# Changing a nanobody against the TIR domain of interleukin-1 receptor accessory protein

Target, the TIR domain of human interleukin-1 receptor accessory protein: KEYDIYVSYARNAEEEEFVLLTLRGVLENEFGYKLCIFDRDSLPGGIVTDETLSFIQKSRRLLVVLSPNYVLQGTQALLELKAGLENMASRGNINVILVQYKAVKETKVKELKRAKTVLTVIKWKGEKSKYPQGRFWKQLQVAM

Starting binder, a 123-residue nanobody: EVQLVESGGGLVQPGGSLTLSCAASGFIFRFYSMAWYRQAPGKKRELVAGITFAGNTVYMDSVKGRFTISRDNAKNSVYLQMNSLRAEDTAVYYCATRIIRRDDPGYPITTLWGQGTLVTVSS

The two are predicted to dock like this:
């Protein structure tokens, strides 16, 4: 696989900062994973849906950064989640990992509801989670 | 405010050179892929060159060896060095990136285009 981890997240400022600075920083620089972040790895002007599916297929894992904004982002996040879950279920060739960045109230999105019942959710605890040798990062690496 | 501002276009003779610049603001530039597109009258906009956040480049066949895309993350800028210009390179050149539209809950990822800069290659 070309990438170790495709990161699916809400493209709001706070989530973007968490993903690009905190999560990427530790996963790439401390742990040596090769991340796929669509906005960084795709060239502008192409067809978003086709490129999204291609990058997910080239990745060993789909890492979903859950937040209330993730549910609100709608079609892009849903496309990413559906692609990850379908590839995991039908072929077992991708591992889906759920990281709760912020608590998500009950959702009517079927795919997310199902994912939360069958997959382990690894919770980000803010300041308590910032150290790369802490519990959050150990749990995340075990899920990899 | 997310913005892309192109500059450096102008009139040049065949065989000449130009450097296009694109200044970006309003996002964390170093983590985004950038591209130059061009559009000649009556033709579709086409990819000229692209550069990923990691510095990997791609070029359309007709410009390979003549054009060089580069980025300067300290200046939030992307450049297109155009050498050995030909009449068929005449076009409006656009800087592009994929950005997040935080006010659009449907498809928040879209292509942002600059206003364009005209390059005319003529004797």
């Amino acid at each position: 696989k070309e990438y170790d981890i495709y990161v699916s997240y809400a493209r709001n400022a706070e989530e973007e900062e968490f993903v690009l600075l905190t999560l990427r920083g530790v996963l790439e620089n401390e742990f040596g994973y090769k991340l796929c972040i669509f906005d960084r790895d795709s060239l502008p002007g192409g067809i978003v849906t086709d490129e999204t599916l291609s990058f997910i297929q080239k990745s060993r894992r789909l890492l979903v950064v859950l937040s209330p904004n993730y549910v609100l982002q709608g079609t892009q996040a849903l496309l990413e989640l559906k692609a990850g879950l379908e590839n995991m279920a039908s072929r077992g060739n991708i591992n889906v990992i759920l990281v709760q960045y912020k608590a998500v109230k009950e959702t009517k999105v079927k795919e997310l509801k199902r994912a939360k019942t069958v997959l382990t959710v690894i919770k980000w605890k803010g300041e308590k989670s910032k150290y790369p040798q802490g519990r959050f990062w150990k749990q995340l690496q075990v899920a990899m | 405010e997310v913005q892309l501002v192109e500059s450096g276009g102008g009139l040049v003779q065949p065989g000449g050179s130009l450097t296009l610049s694109c200044a970006a603001s309003g996002f964390i530039f170093r983590f985004y892929s950038m591209a130059w597109y061009r559009q000649a009258p009556g033709k579709k906009r086409e990819l000229v060159a692209g550069i990923t956040f990691a510095g990997n480049t791609v070029y359309m066949d007709s410009v390979k060896g003549r054009f060089t895309i580069s980025r300067d993350n300290a200046k939030n800028s992307v450049y297109l060095q155009m050498n050995s210009l030909r009449a068929e390179d005449t076009a409006v050149y656009y800087c592009a990136t994929r950005i997040i539209r935080r006010d659009d809950p449907g498809y928040p990822i879209t292509t942002l285009w600059g206003q364009g800069t005209l390059v005319t290659v003529s004797s």

The target site included a loop from S42 to G46, flanked by helical residues F38 to D41 and V48. Nearby lay R11, the acidic E16 and E17, a patch formed by L20, L21 and R24, and a largely polar stretch from L72 to Q76. Numbering is sequential along each chain rather than by an antibody scheme. All structures and shifts in binding were computed, not measured.

## 1. F31Y, R98N and P108Q

With F31Y in CDR1 and R98N and P108Q in CDR3, the binder was predicted to underperform the starting design. The changes added a hydroxyl, removed a positive charge and replaced a rigid proline. Neither binder could be placed reliably on the target, so contacts offered no explanation. The starting sequence remained the working design.

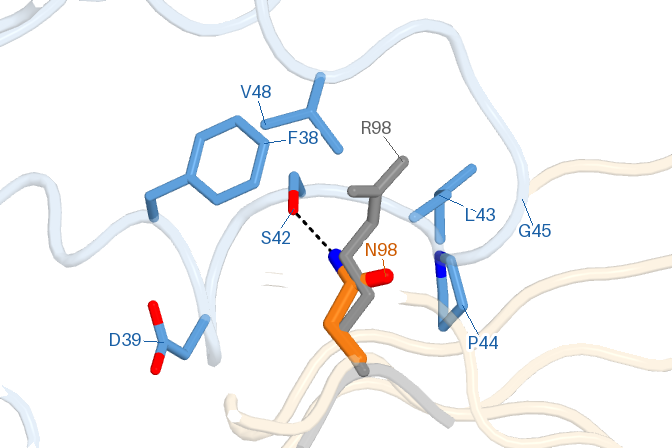
R98N near target F38, D39, S42 and P44, with the old side chain gray, the new one orange and target residues blue. Throughout, dashed lines are the polar contacts of just the one model drawn; the text follows the consensus of the predictions, so the two can differ.

## 2. F53Y and R98H

The F53Y and R98H variant was a stronger predicted binder than the working design. A well-defined complex emerged, with Y53 in CDR2 against target R40. H98 in CDR3 nestled among target F38, D39, S42 and P44 and hydrogen-bonded to the S42 backbone. A compact polar ring may have suited this spot better than a long, charged arginine, although neither change was tested alone. Both were carried forward.

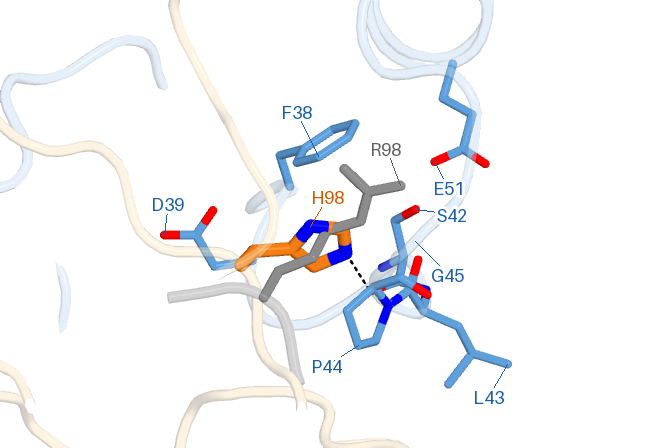
R98H beside target F38, D39, S42 and P44.

## 3. H98D and I100T

For H98D and I100T in CDR3, the takeaway was that predicted binding deteriorated. H98 had held the target loop and I100 had rested on target R11, but the binder's placement now became uncertain. Aspartate lacked the ring and would have brought negative charge near target D39, a plausible source of trouble. The pair was discarded.

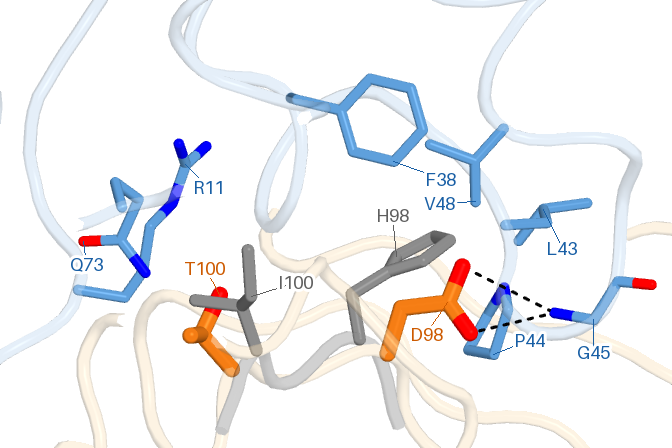
H98D and I100T with target R11, F38, P44 and V48.

## 4. S33A

With S33A in place, the binder outperformed the working design in the prediction. This CDR1 serine had hydrogen-bonded to the backbone of target R40 and S42. Alanine gave up those bonds while keeping a backbone-to-backbone bond with target D39 and packing on target L43. Burying a hydroxyl means stripping away its water, and perhaps the serine's bonds had not repaid that cost. S33A joined the working design.

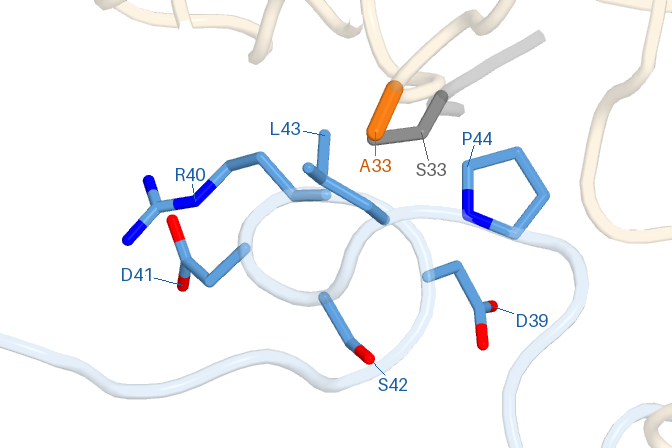
S33A beside target D39, R40, S42 and L43.

## 5. F31A and P108S

The F31A and P108S variant differed little from the working design in predicted binding. F31 had covered target L20, L21 and R24, whereas alanine only grazed target R40. Serine lost the proline's faint contact with target Q76. Elsewhere, binder Y53 traded its backbone bond with target R40 for contacts with target R24, among other rearrangements that may have offset the missing ring. Neither change was kept.

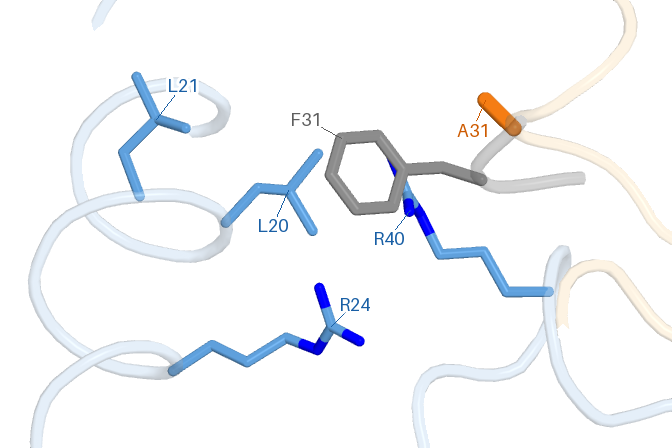
F31A with target L20, L21, R24 and R40.

## 6. F31Y and I109L

For F31Y and I109L, predicted binding held about steady. Y31 preserved the packing on target L20, L21 and R24 and added a hydrogen bond to that arginine. In CDR3, L109 met target R11, F38 and V48, just as isoleucine had. Both changes were conservative, and a new hydrogen bond often gains little when water can supply an equivalent. The working design stood.

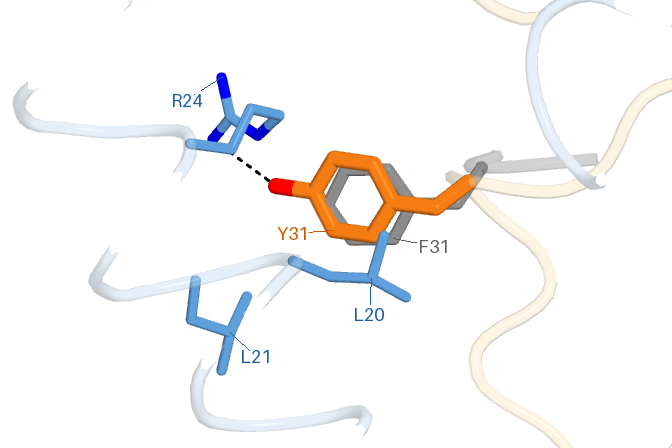
F31Y beside target L20, L21 and R24.

## 7. I100T, P108V and I109L

With I100T, P108V and I109L in CDR3, the binder was predicted to outperform the working design by a wide margin. T100 still lay against target R11, and position 108 merely brushed target T75 instead of Q76. L109 kept target F38 and V48 while exchanging R11 for Q76.

These modest shifts did not explain so large a gain. Removing the proline may have let the loop settle more comfortably, but no design isolated that change. All three were carried forward.

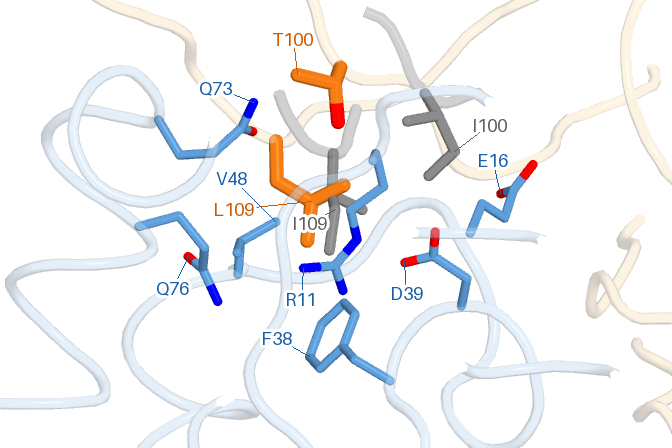
I109L and I100T with target R11, F38, V48 and Q76.

## 8. Y32P and H98Y

The Y32P and H98Y variant was a weaker predicted binder than the working design. Y98 retained the histidine's contacts and added more with target S42 and L43. In CDR1, however, proline lost the tyrosine's hydrogen bond to target E16 and most of its packing, while binder F31 left target L20 and L21. Proline may have distorted CDR1, or the larger ring at 98 may have fitted less well. Both changes were dropped.

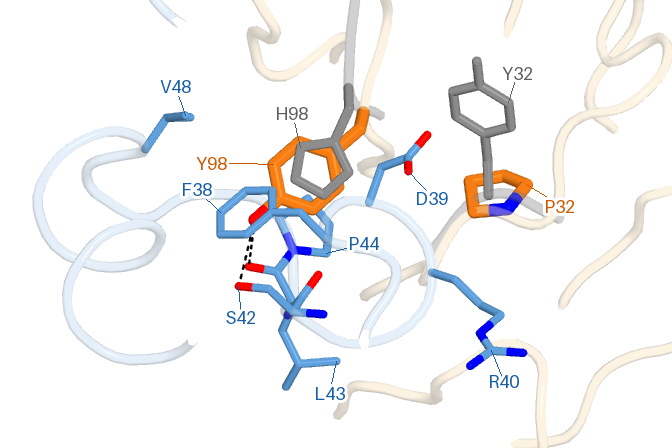
H98Y and Y32P with target F38, D39, R40, S42 and L43.

## 9. I28R and Y107H

For I28R and Y107H, the takeaway was that predicted binding improved. In CDR1, I28 had only skimmed target E16, E17 and L20, whereas arginine formed a salt bridge with E17. A long, positive side chain seemed a natural partner for this acidic patch. In CDR3, the tyrosine's packing on target Q73 gave way to a backbone-to-backbone bond with the same residue. Both changes entered the working design.

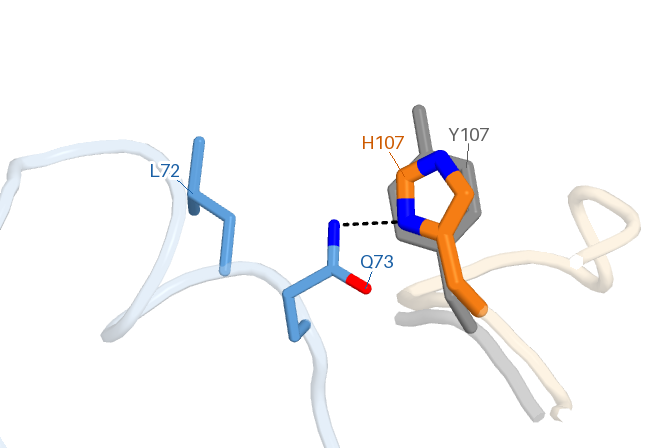
Y107H beside target L72 and Q73.

## 10. L109M

With L109M in place, the binder roughly matched the working design in predicted binding. Methionine kept the leucine's contacts with target F38, V48 and Q76 and also reached R11 and D39. The cost of ordering a more flexible side chain may have cancelled the extra packing. Leucine was retained.

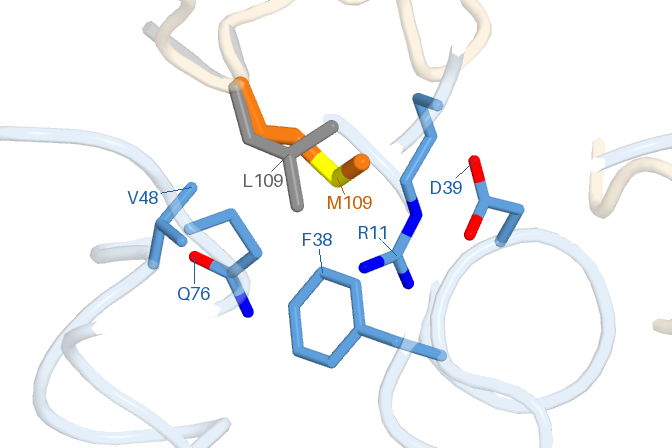
L109M among target R11, F38, D39, V48 and Q76.

## 11. R28T and H107Y

The R28T and H107Y variant was expected to bind more weakly than the working design. Short, neutral threonine lost the salt bridge to target E17 and found no lasting partner. Y107 packed on target Q73 and kept the backbone bond, showing that this bond did not require histidine. The lost salt bridge was therefore the likelier cause, and the pair was rejected.

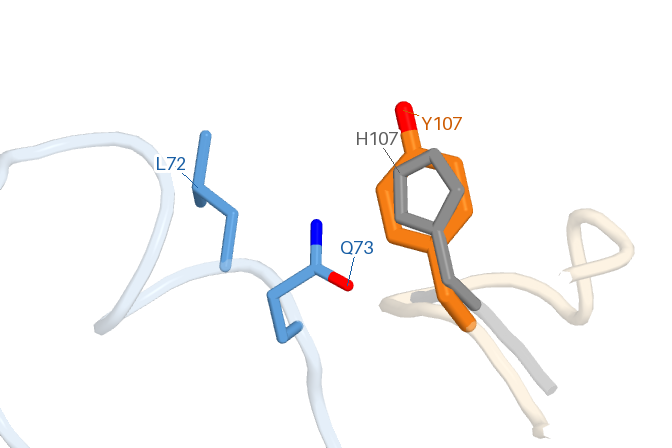
H107Y beside target L72 and Q73.

## 12. R28T and P105G

For R28T and P105G, predicted binding deteriorated. Position 105 in CDR3 touched the target only lightly, around L72, as either proline or glycine. The salt bridge to target E17 disappeared again, and binder F31 lost target R24, as it also had in design 11. This pointed toward R28T, although glycine might also have loosened CDR3. Neither change was adopted.

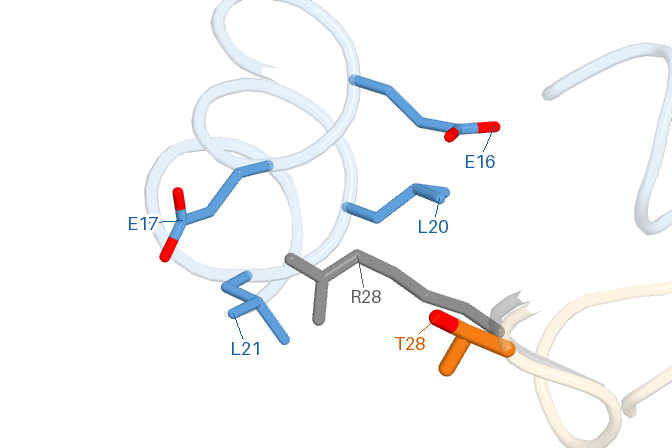
R28T with target E16, E17, L20 and L21.

## 13. Y32N, A33S and H107R

With Y32N, A33S and H107R in place, the binder was predicted to underperform the working design. The shorter N32 lost the hydrogen bond to target E16, and R107 left target Q73 for R11 and N12. S33 added bonds to the target backbone, but serine had already fared worse than alanine in design 4. Binder R28 also lost its salt bridge. Any of the three changes could have contributed, and all were set aside.

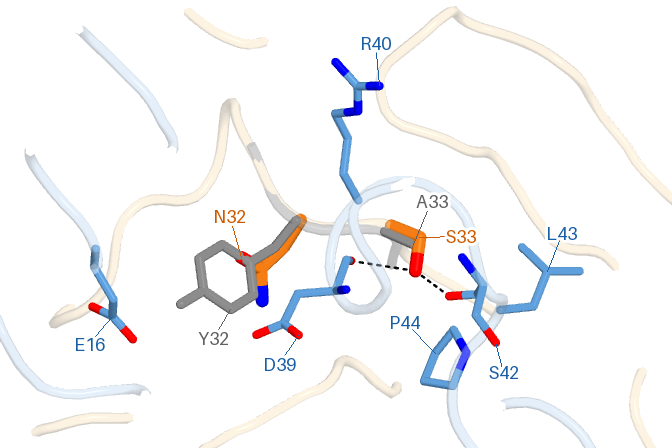
A33S and Y32N with target E16, D39, S42 and L43.

## 14. Y53W and G106Y

The Y53W and G106Y variant was a weaker predicted binder than the working design. W53 reproduced the tyrosine's packing and backbone bond with target R40. In CDR3, Y106 leaned on target G74, where glycine had only brushed L72 and Q73. Despite some new contacts elsewhere, binder R28 lost target E17 and binder L109 lost target Q76, suggesting that the added bulk shifted the fit. The working design was unchanged.

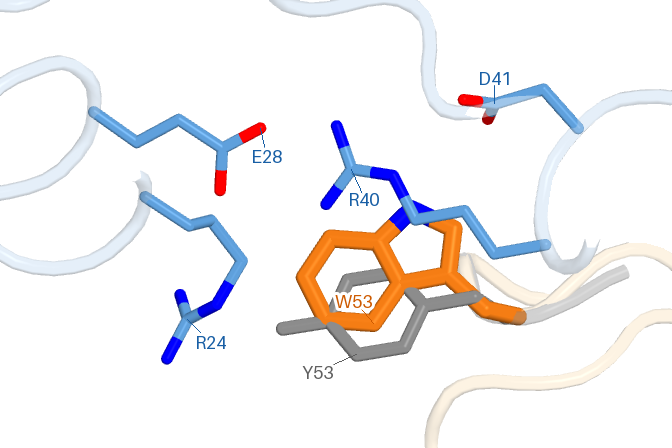
Y53W with target R24, E28, R40 and D41.

## 15. A35K

For A35K, the takeaway was that predicted binding deteriorated sharply. This CDR1 alanine had pressed its methyl group against target P44, and with lysine there the binder no longer had a reliable position. The snug, nonpolar contact probably had no room for a long, charged side chain. Alanine stayed.

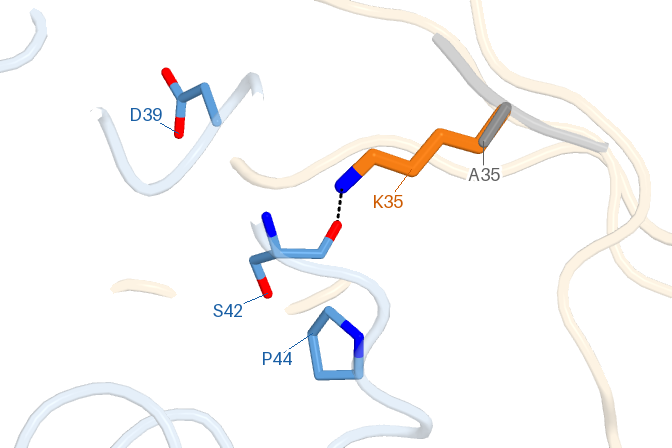
A35K near target D39, S42 and P44, with the old binder laid onto the new pose.

## 16. H98Q and H107E

With H98Q and H107E in place, the binder fell far short of the working design in predicted binding. Q98 kept target P44 and bonded to the G45 backbone, but lost F38, D39 and S42. E107 gave up the bond with target Q73 and scarcely reached T75, while binder Y37 and T111 lost contacts with target G45. Glutamine seemed a poor substitute for the ring, though its effect could not be separated from that of H107E. Both were discarded.

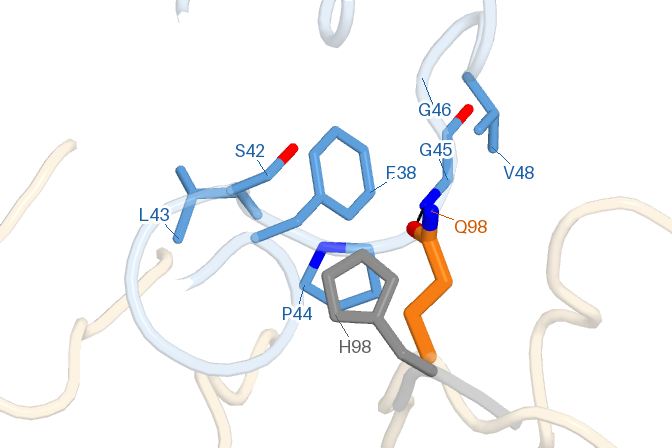
H98Q with target F38, S42, P44 and G45.

## 17. R28I

The R28I variant was a weaker predicted binder than the working design. Restoring isoleucine replaced the salt bridge to target E17 with glancing contacts at L20 and L21, and binder F31 lost target L21. Because H107 remained, this reversal isolated position 28 and supported a real contribution from arginine to the predicted gain in design 9. R28 was kept.

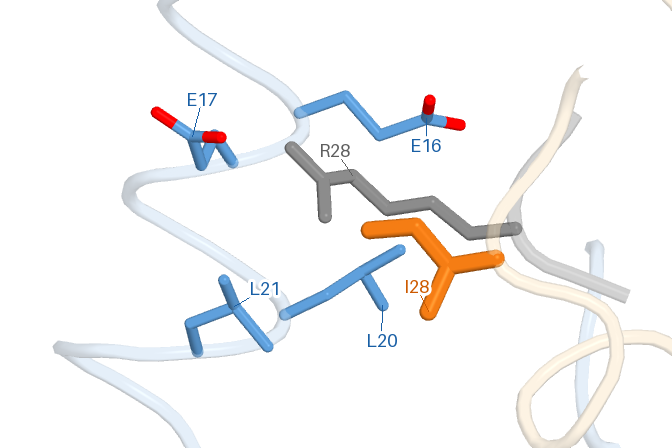
R28I with target E16, E17, L20 and L21.

## 18. G50M and H107L

For G50M and H107L, predicted binding deteriorated greatly. In CDR2, G50 had hardly met target L43, whereas methionine pressed on S42, L43 and P44. Binder A33 and V58 lost target L43, and binder A96 lost target P44, suggesting that methionine crowded out existing contacts. L107 packed on target Q73 but lacked the backbone bond, so either change could have done harm. Neither was kept.

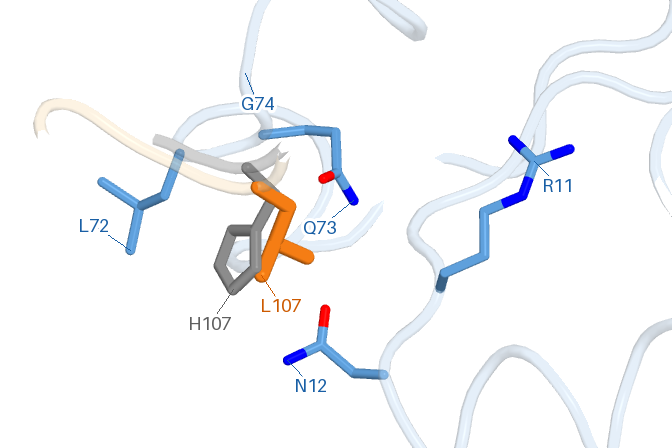
H107L with target N12, L72, Q73 and G74.

## The resulting design and the target's preferences

The best binder overall was design 9, which carried I28R, S33A, F53Y, R98H, I100T, Y107H, P108V and I109L. It had a confidently modelled interface and was predicted to bind far better than the start.

Final sequence: EVQLVESGGGLVQPGGSLTLSCAASGFRFRFYAMAWYRQAPGKKRELVAGITYAGNTVYMDSVKGRFTISRDNAKNSVYLQMNSLRAEDTAVYYCATHITRRDDPGHVLTTLWGQGTLVTVSS

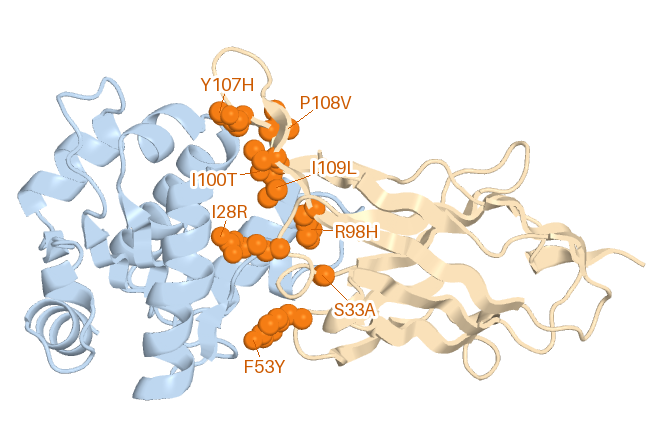
The whole final complex, with the target pale blue, the binder pale orange and side chains that differ from the start as orange spheres.

The predictions favored a close fit around the target segment from F38 to G45. Binder H98 sat at its center, with small A33, A35 and A96 against target L43 and P44. Binder V58, T111 and the framework residues Y37 and W113 completed the enclosure, while Y53 laid its ring on target R40.

Around this core, they favored a positive arginine at binder position 28 for target E17, and designs that kept Y32 for target E16. Binder position 109 accepted leucine or methionine against target F38 and V48. Binder T100, V108 and L109 were favored as a set, while the separate value of H107 remained unresolved. Binder F31 covered target L20 and L21 but appeared tolerant of change.

The predictions argued most directly against lysine at binder position 35, serine at 33 and losing the arginine at 28. Replacing binder H98 or Y32, or adding bulk at G50 or G106, also fared poorly, though only combinations were tested. Overall, they favored compact side chains around the target loop and a complementary charge at its acidic flank over simply adding contacts.